Client: How does a small helical binder grip a surface where aromatic rings lie among charged and polar side chains? The target is an archaeal DUF309 domain-containing protein: MPQPKARELSQDEMNLLEEGLEEFDNGRYWHAHESWEDLWNSLKRRFAPPEEVLLVQGMIQTSALLLHYENKNHRGVTSQWEKLYPKLQDWGVAWGLDIATHLTAIETFAADVNLWSKDPRGHLFPRA

The starting minibinder has 84 residues: MSEARREYQELKREALEDLRTDPDLNTPELRRLLAVVEEYQARIDAGDYGDEVEDMFADALYDLGIGIYLYRYGRAEAERRRAQ

Structure prediction before any mutation:
């Protein structure tokens, strides 16, 4: 199965991506969600390929998952995992980001909902 | 209520504007997706809110937004193919 390839973002879109990454890497998962929602809307507005729009939605859902994990919200973590997985599973690299490694890391949090033994702040969004 | 609920109301407002201004979006699927959004909105308005209900509301809003986008993307794609 061929991996999708992400097309170049505009400068404004790249700025939104990077703003969300900074928030995510600092554990401000709600603010990362806000920046990436703006990116999501920008992609939809210009008819970017659907896989890219779904990729951004999946990234938003990984930040929501980690927020639920911090709150020990078992259902929130599990629900977000089930929804984000099909959006991210076929990606390798997009926009300089290692989506596959990110997804693998998020899976370890989703698998830890009976223990709550991990620190989300130790996970930075991997770059390629 | 925090930034999250304001953002969700903004997202809902945008989807409703799209549905209002584009008559082609009056499809059974998009009506179904909107109905789910309204179901969760009604639960929140009735005081049934917490992380799970807000999560389901947010998911319904994203599903509706994606549904609108997919319809319009498919419409644009079909038009491009006819022009070839």

Consultant: It has to cover greasy surface without stranding polar groups away from water. Here binder helix 3 runs along the site, while helix 1 sits by target W30, H33 and E34. Every structure and outcome we discuss is a prediction, untested by experiment. Each candidate is made from the best design so far, the incumbent, and compared with it.

Client: Does binding rise after G65A/Y73E in helix 3?

Consultant: No, predicted binding falls sharply, and no reliable bound arrangement emerges. Binder G65 only grazes target W40 and K44, whereas Y73 rests on target F47, P49 and P50. Glutamate probably suits that nonpolar loop poorly, though this pair cannot separate the two mutations.

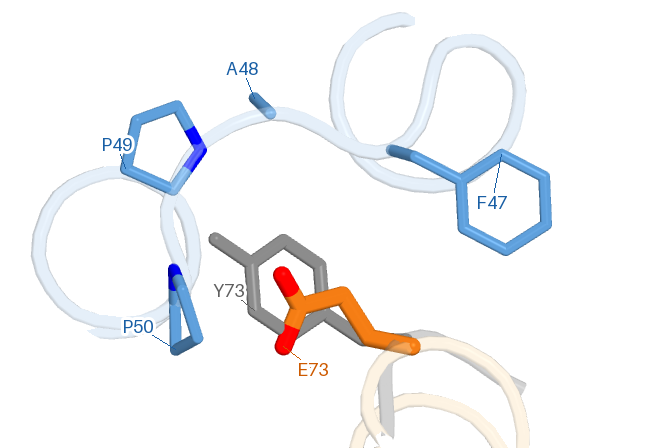
Y73E beside target F47, A48, P49 and P50, with the old side chain gray, the new one orange and target residues blue. Here and below, any dashes link polar atoms that lie close in one sampled model; only those that persist from model to model count as bonds in the text.

Client: How would Y73A alone change engagement with the target?

Consultant: It greatly weakens predicted engagement. Alanine just brushes target P50 and leaves F47 and P49, suggesting that this loop needs a broad side chain against it.

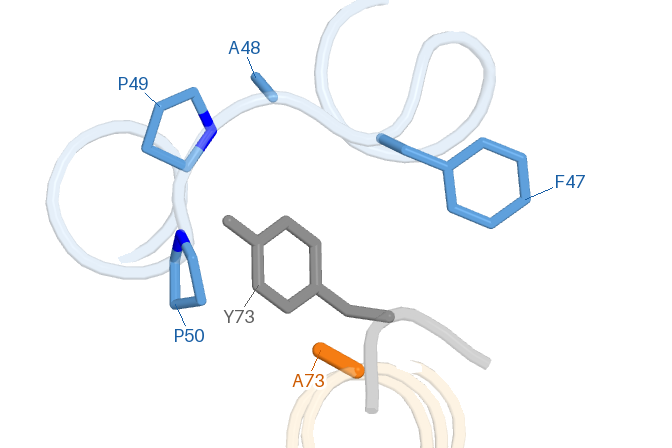
Y73A beside target F47, A48, P49 and P50.

Client: Characterise the outcome of Y62I, midway along helix 3.

Consultant: Severely impaired binding is predicted. The tyrosine hydrogen-bonds to target H33 and E37 and lies against W40 and I60. Isoleucine trades these for target Q57, probably because its short, branched shape fills the space poorly. A new salt bridge from binder D63 to target K83 does not compensate.

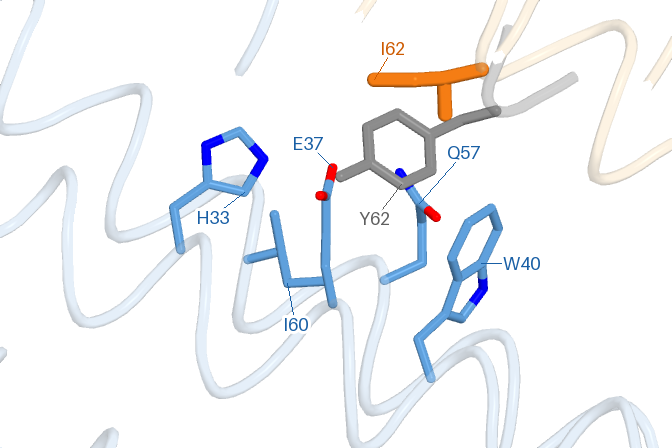
Y62I among target H33, E37, W40, Q57 and I60.

Client: Does Y8F/Y73W give stronger binding than the incumbent's?

Consultant: No, expected binding roughly matches it. In helix 1, F8 keeps target W30 but loses H33. Binder W73 still covers target F47 and P50, so another large ring seems acceptable there.

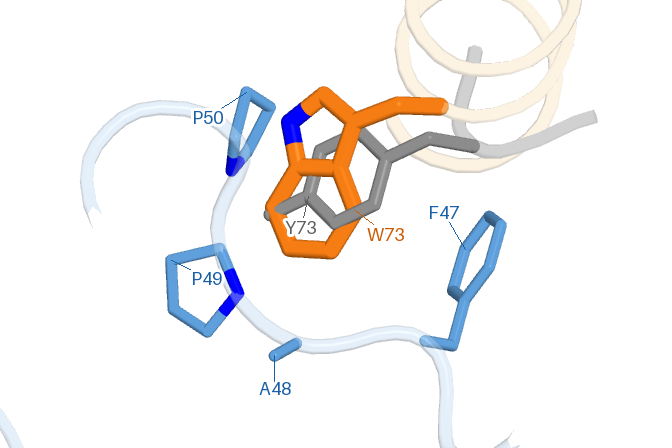
Y73W beside target F47, A48, P49 and P50.

Client: Does binding rise after E7K/Y69F?

Consultant: No, it stays about flat in the prediction. Binder E7 sits near the like charges of target E34 and E37, while lysine forms a salt bridge with target D38. Binder F69 keeps the tyrosine's packing against target K44, F47, P50 and V53 but loses its hydrogen bond to the A48 backbone. A gain and a loss may cancel.

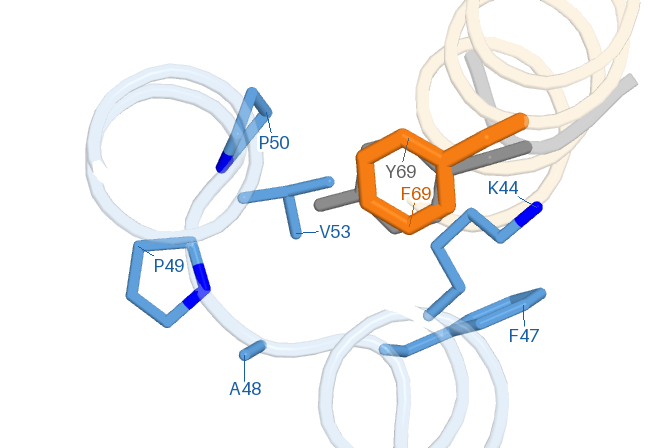
Y69F among target K44, F47, A48, P50 and V53.

Client: How would D55E/Y62I change engagement?

Consultant: It weakens modelled engagement. Binder E55 still touches target H68 but lacks the aspartate's hydrogen bonds to H68 and Q80. Binder I62 reaches target W40 and Q57, again missing H33, E37 and I60. Both losses could contribute.

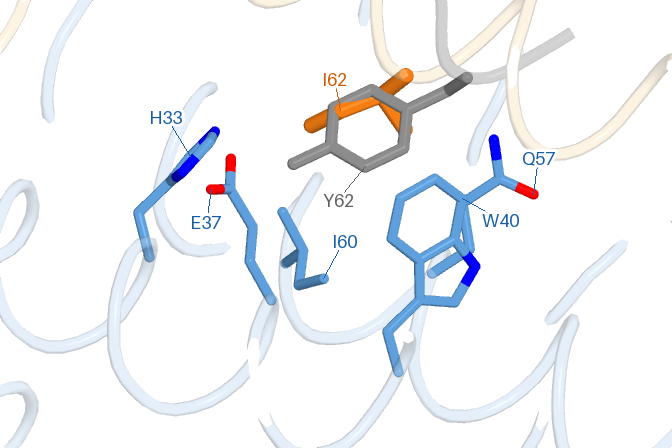
Y62I with target H33, E37, W40, Q57 and I60.

Client: Characterise the outcome of D55V/Y62F.

Consultant: Improved binding is predicted, and this becomes the incumbent. Binder V55 nestles against target W30 and H68, while F62 fits among target H33, E37, W40, Q57 and I60. Both exchange hydrogen bonds for packing, perhaps lowering the cost of shedding water. Binder E52, D59 and D63 also gain polar contacts. Neither mutation can take sole credit.

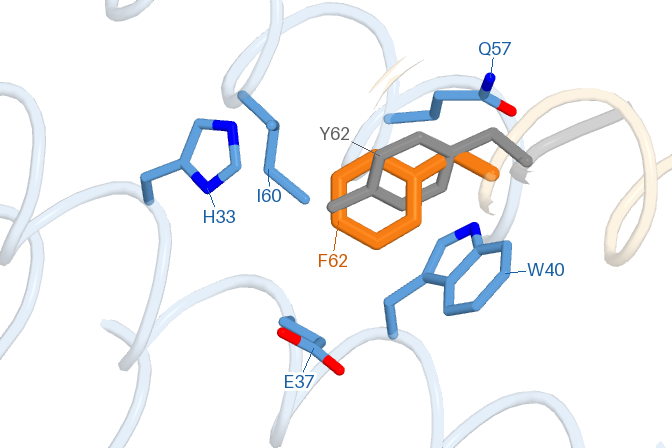
Y62F among target H33, E37, W40, Q57 and I60.

Client: Does D59M/F62A bring stronger binding than this incumbent's?

Consultant: No, computed binding weakens greatly. Binder D59 hydrogen-bonds to target Q61 and Q80 and pairs with K83; methionine abandons that network for contact with target H33. Binder A62 retains only target W40, probably leaving a gap.

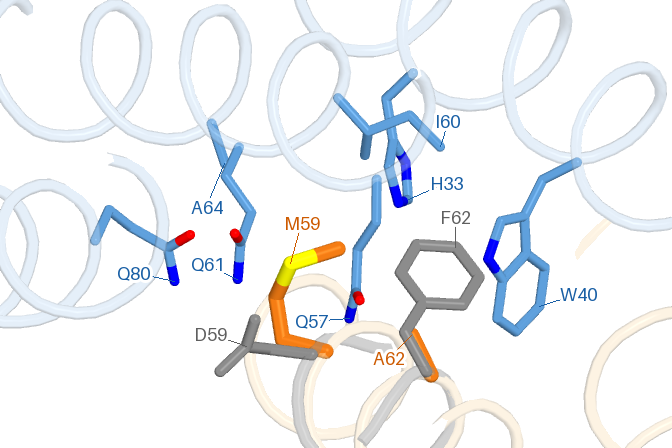
D59M/F62A near target H33, W40, Q57, I60, Q61 and Q80.

Client: Does binding rise after D51N/R80N?

Consultant: No, it is predicted to stay level. These helix 3 residues only skim target W30 and F47, respectively, and neither asparagine makes a lasting contact, so little seems at stake.

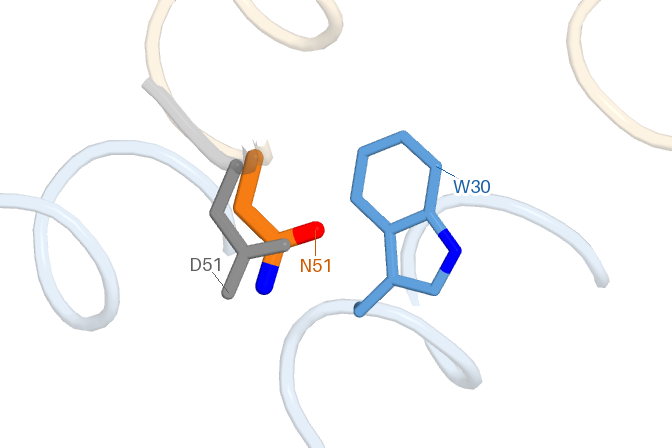
D51N near target W30.

Client: How would F62S/D63A change engagement?

Consultant: It weakens predicted engagement drastically. Serine hardly reaches the target residues that surround the ring. Alanine gives up binder D63's hydrogen bond to target Q57 and salt bridge to K83, so packing and polar pairing disappear together.

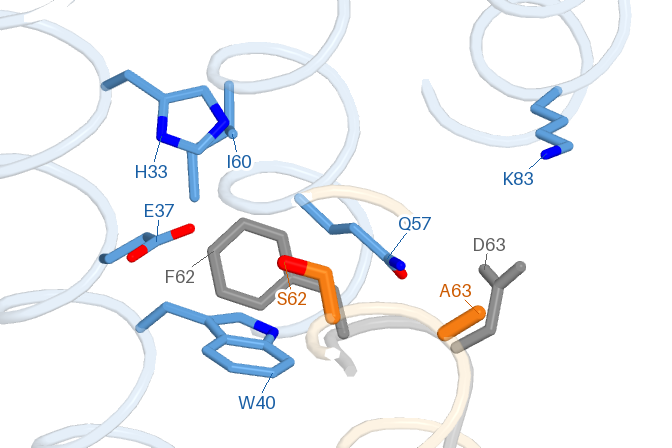
F62S/D63A near target H33, E37, W40, Q57, I60 and K83.

Client: Characterise the outcome of E7R in helix 1.

Consultant: Binding improves in the model, making this the incumbent. Glutamate faces the acidic target E34, E37 and D38; arginine replaces that likely repulsion with salt bridges to E37 and D38. Binder Y8 also gains a hydrogen bond to target E37. The earlier lysine comes paired with Y69F, so it cannot show that arginine is the better cation.

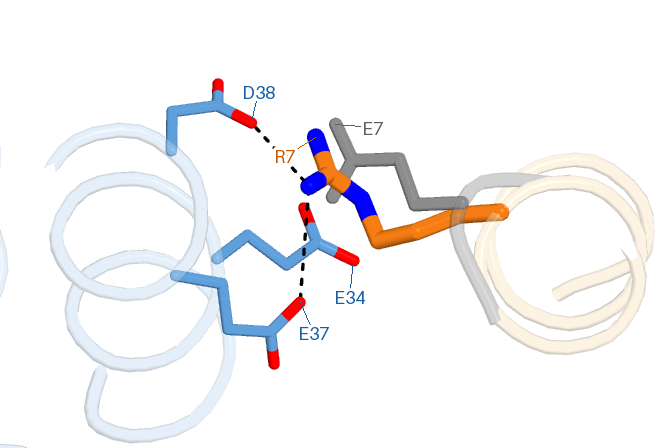
E7R facing target E34, E37 and D38.

Client: Does L11F/D59E bring stronger binding?

Consultant: No, predicted binding weakens. Binder F11 gains contact with target E37, where leucine only skirts W40 and N41. Binder E59 keeps target Q80 but loses Q61 and K83, hinting that length matters as well as charge. Binder A4 also leaves target W30.

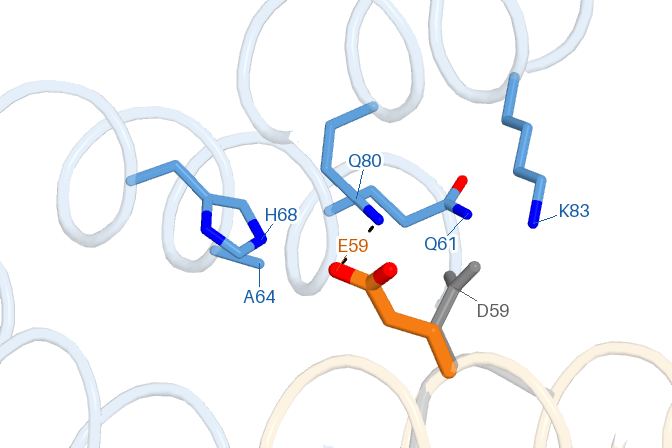
D59E near target Q61, A64, H68, Q80 and K83.

Client: Does binding rise after F62D/Y69R?

Consultant: No, it falls steeply in the prediction, with no dependable complex to inspect. Both binder rings give way to charges. Aspartate near target E37 and arginine near target K44 could each be repelled, but that is inference from the incumbent's structure.

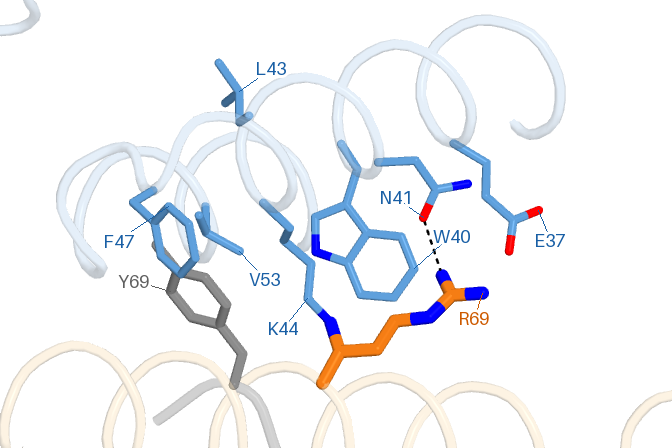
Y69R with target W40, K44, F47 and V53.

Client: How would G65H change engagement?

Consultant: It leaves expected engagement essentially unchanged. Histidine leans on target W40 and hydrogen-bonds to K44, which glycine scarcely reaches. However, binder A4, Y8 and I66 each lose contact elsewhere, possibly offsetting the gain.

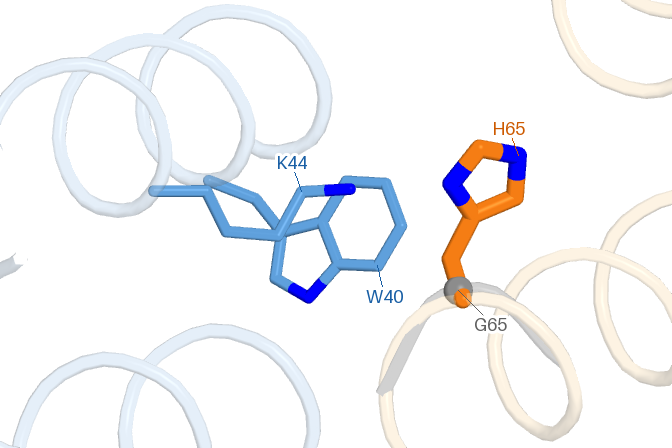
G65H beside target W40 and K44.

Client: Characterise the outcome of A4S/I66T.

Consultant: Improved binding is predicted, and both mutations join the incumbent. Binder S4 keeps alanine's contact with target W30 and adds hydrogen bonds to W30 and E34. Binder T66 trades packing against target W40, V53, L54 and Q57 for hydrogen bonds to W40 and Q57. Small hydroxyl side chains may suit these polar groups, though their separate contributions are unknown.

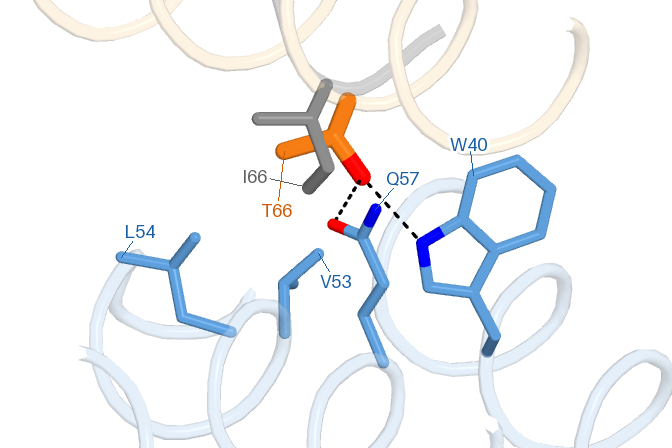
I66T among target W40, V53, L54 and Q57.

Client: Does F62Q/Y69G bring stronger binding?

Consultant: No, computed binding about matches the incumbent's. Binder Q62 hydrogen-bonds to target H33 and E37 and lies against W40 and Q57, apparently standing in for the ring. Binder G69 loses nearly all the tyrosine's contacts. Binder L70 newly meets target V53 and L54, and binder E14 pairs with target R45, which may compensate.

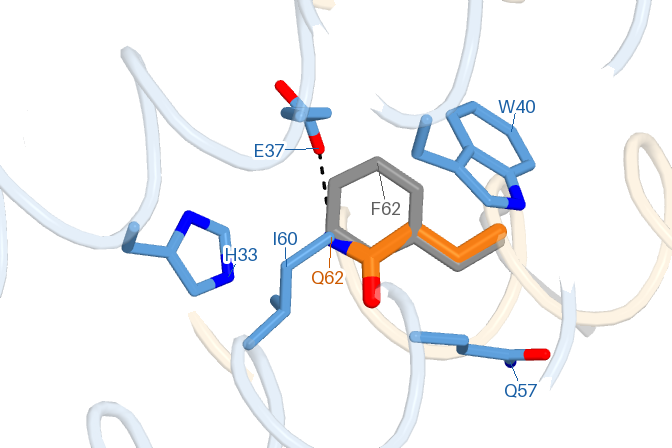
F62Q among target H33, E37, W40, Q57 and I60.

Client: Does binding rise after Y8Q/L61F?

Consultant: No, predicted binding falls. Binder Y8 rests on target W30 and hydrogen-bonds to H33 and E37; glutamine hardly engages, and binder R7 loses its bridge to target E37. Binder position 61 only grazes target W40 either way, making Y8Q the likelier cause.

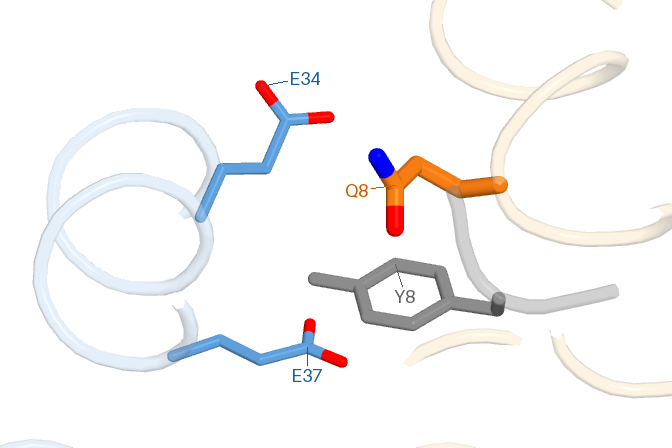
Y8Q near target E34 and E37, with the old binder laid onto the new pose.

Client: How would M1L change engagement?

Consultant: It leaves modelled engagement about the same. Neither residue at the binder's tip holds any contact with the target.

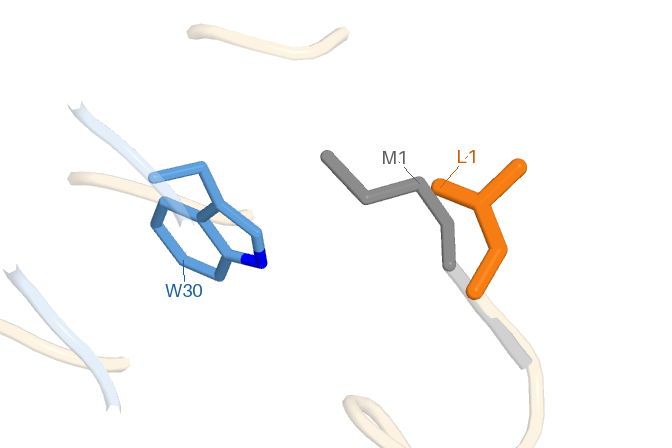
M1L with target W30.

Client: Which design comes out best overall?

Consultant: The one carrying A4S/E7R/D55V/Y62F/I66T, predicted to bind far better than the start, with a confidently modelled interface: MSESRRRYQELKREALEDLRTDPDLNTPELRRLLAVVEEYQARIDAGDYGDEVEVMFADALFDLGTGIYLYRYGRAEAERRRAQ

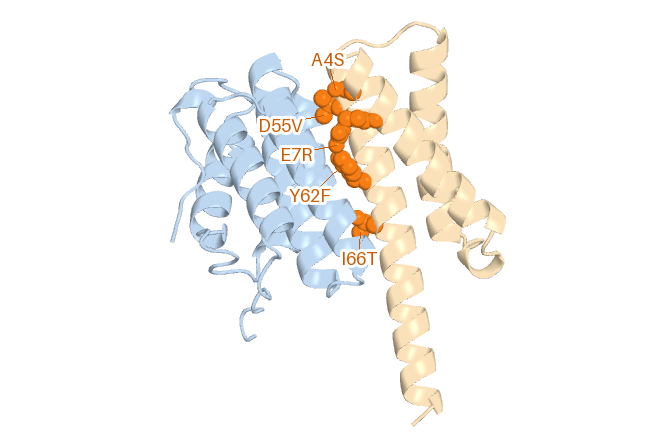
The final complex, with the target pale blue, the binder pale orange and side chains that differ from the start as orange spheres.

Client: So what does this target want from a binder?

Consultant: On binder helix 3, the predictions favor a large ring at 73 against the target's F47 loop, and a side chain at 62 that spans target H33, E37 and W40. Phenylalanine or tyrosine does that, and glutamine appears workable in one pairing. They favor keeping aspartates at 59 and 63 near target K83. Binder Y69 packs broadly but seems replaceable in some combinations.

On helix 1, they favor arginine at 7 facing the acidic patch and a ring at 8 against target W30. Valine at binder 55 and small hydroxyl residues at 4 and 66 have support only from paired mutations.

They argue against shrinking binder 73 to alanine or placing isoleucine at 62. With less certainty, since the mutations come in pairs, they also disfavor tiny residues at 62, acids at 62 or 73, and longer side chains at 59.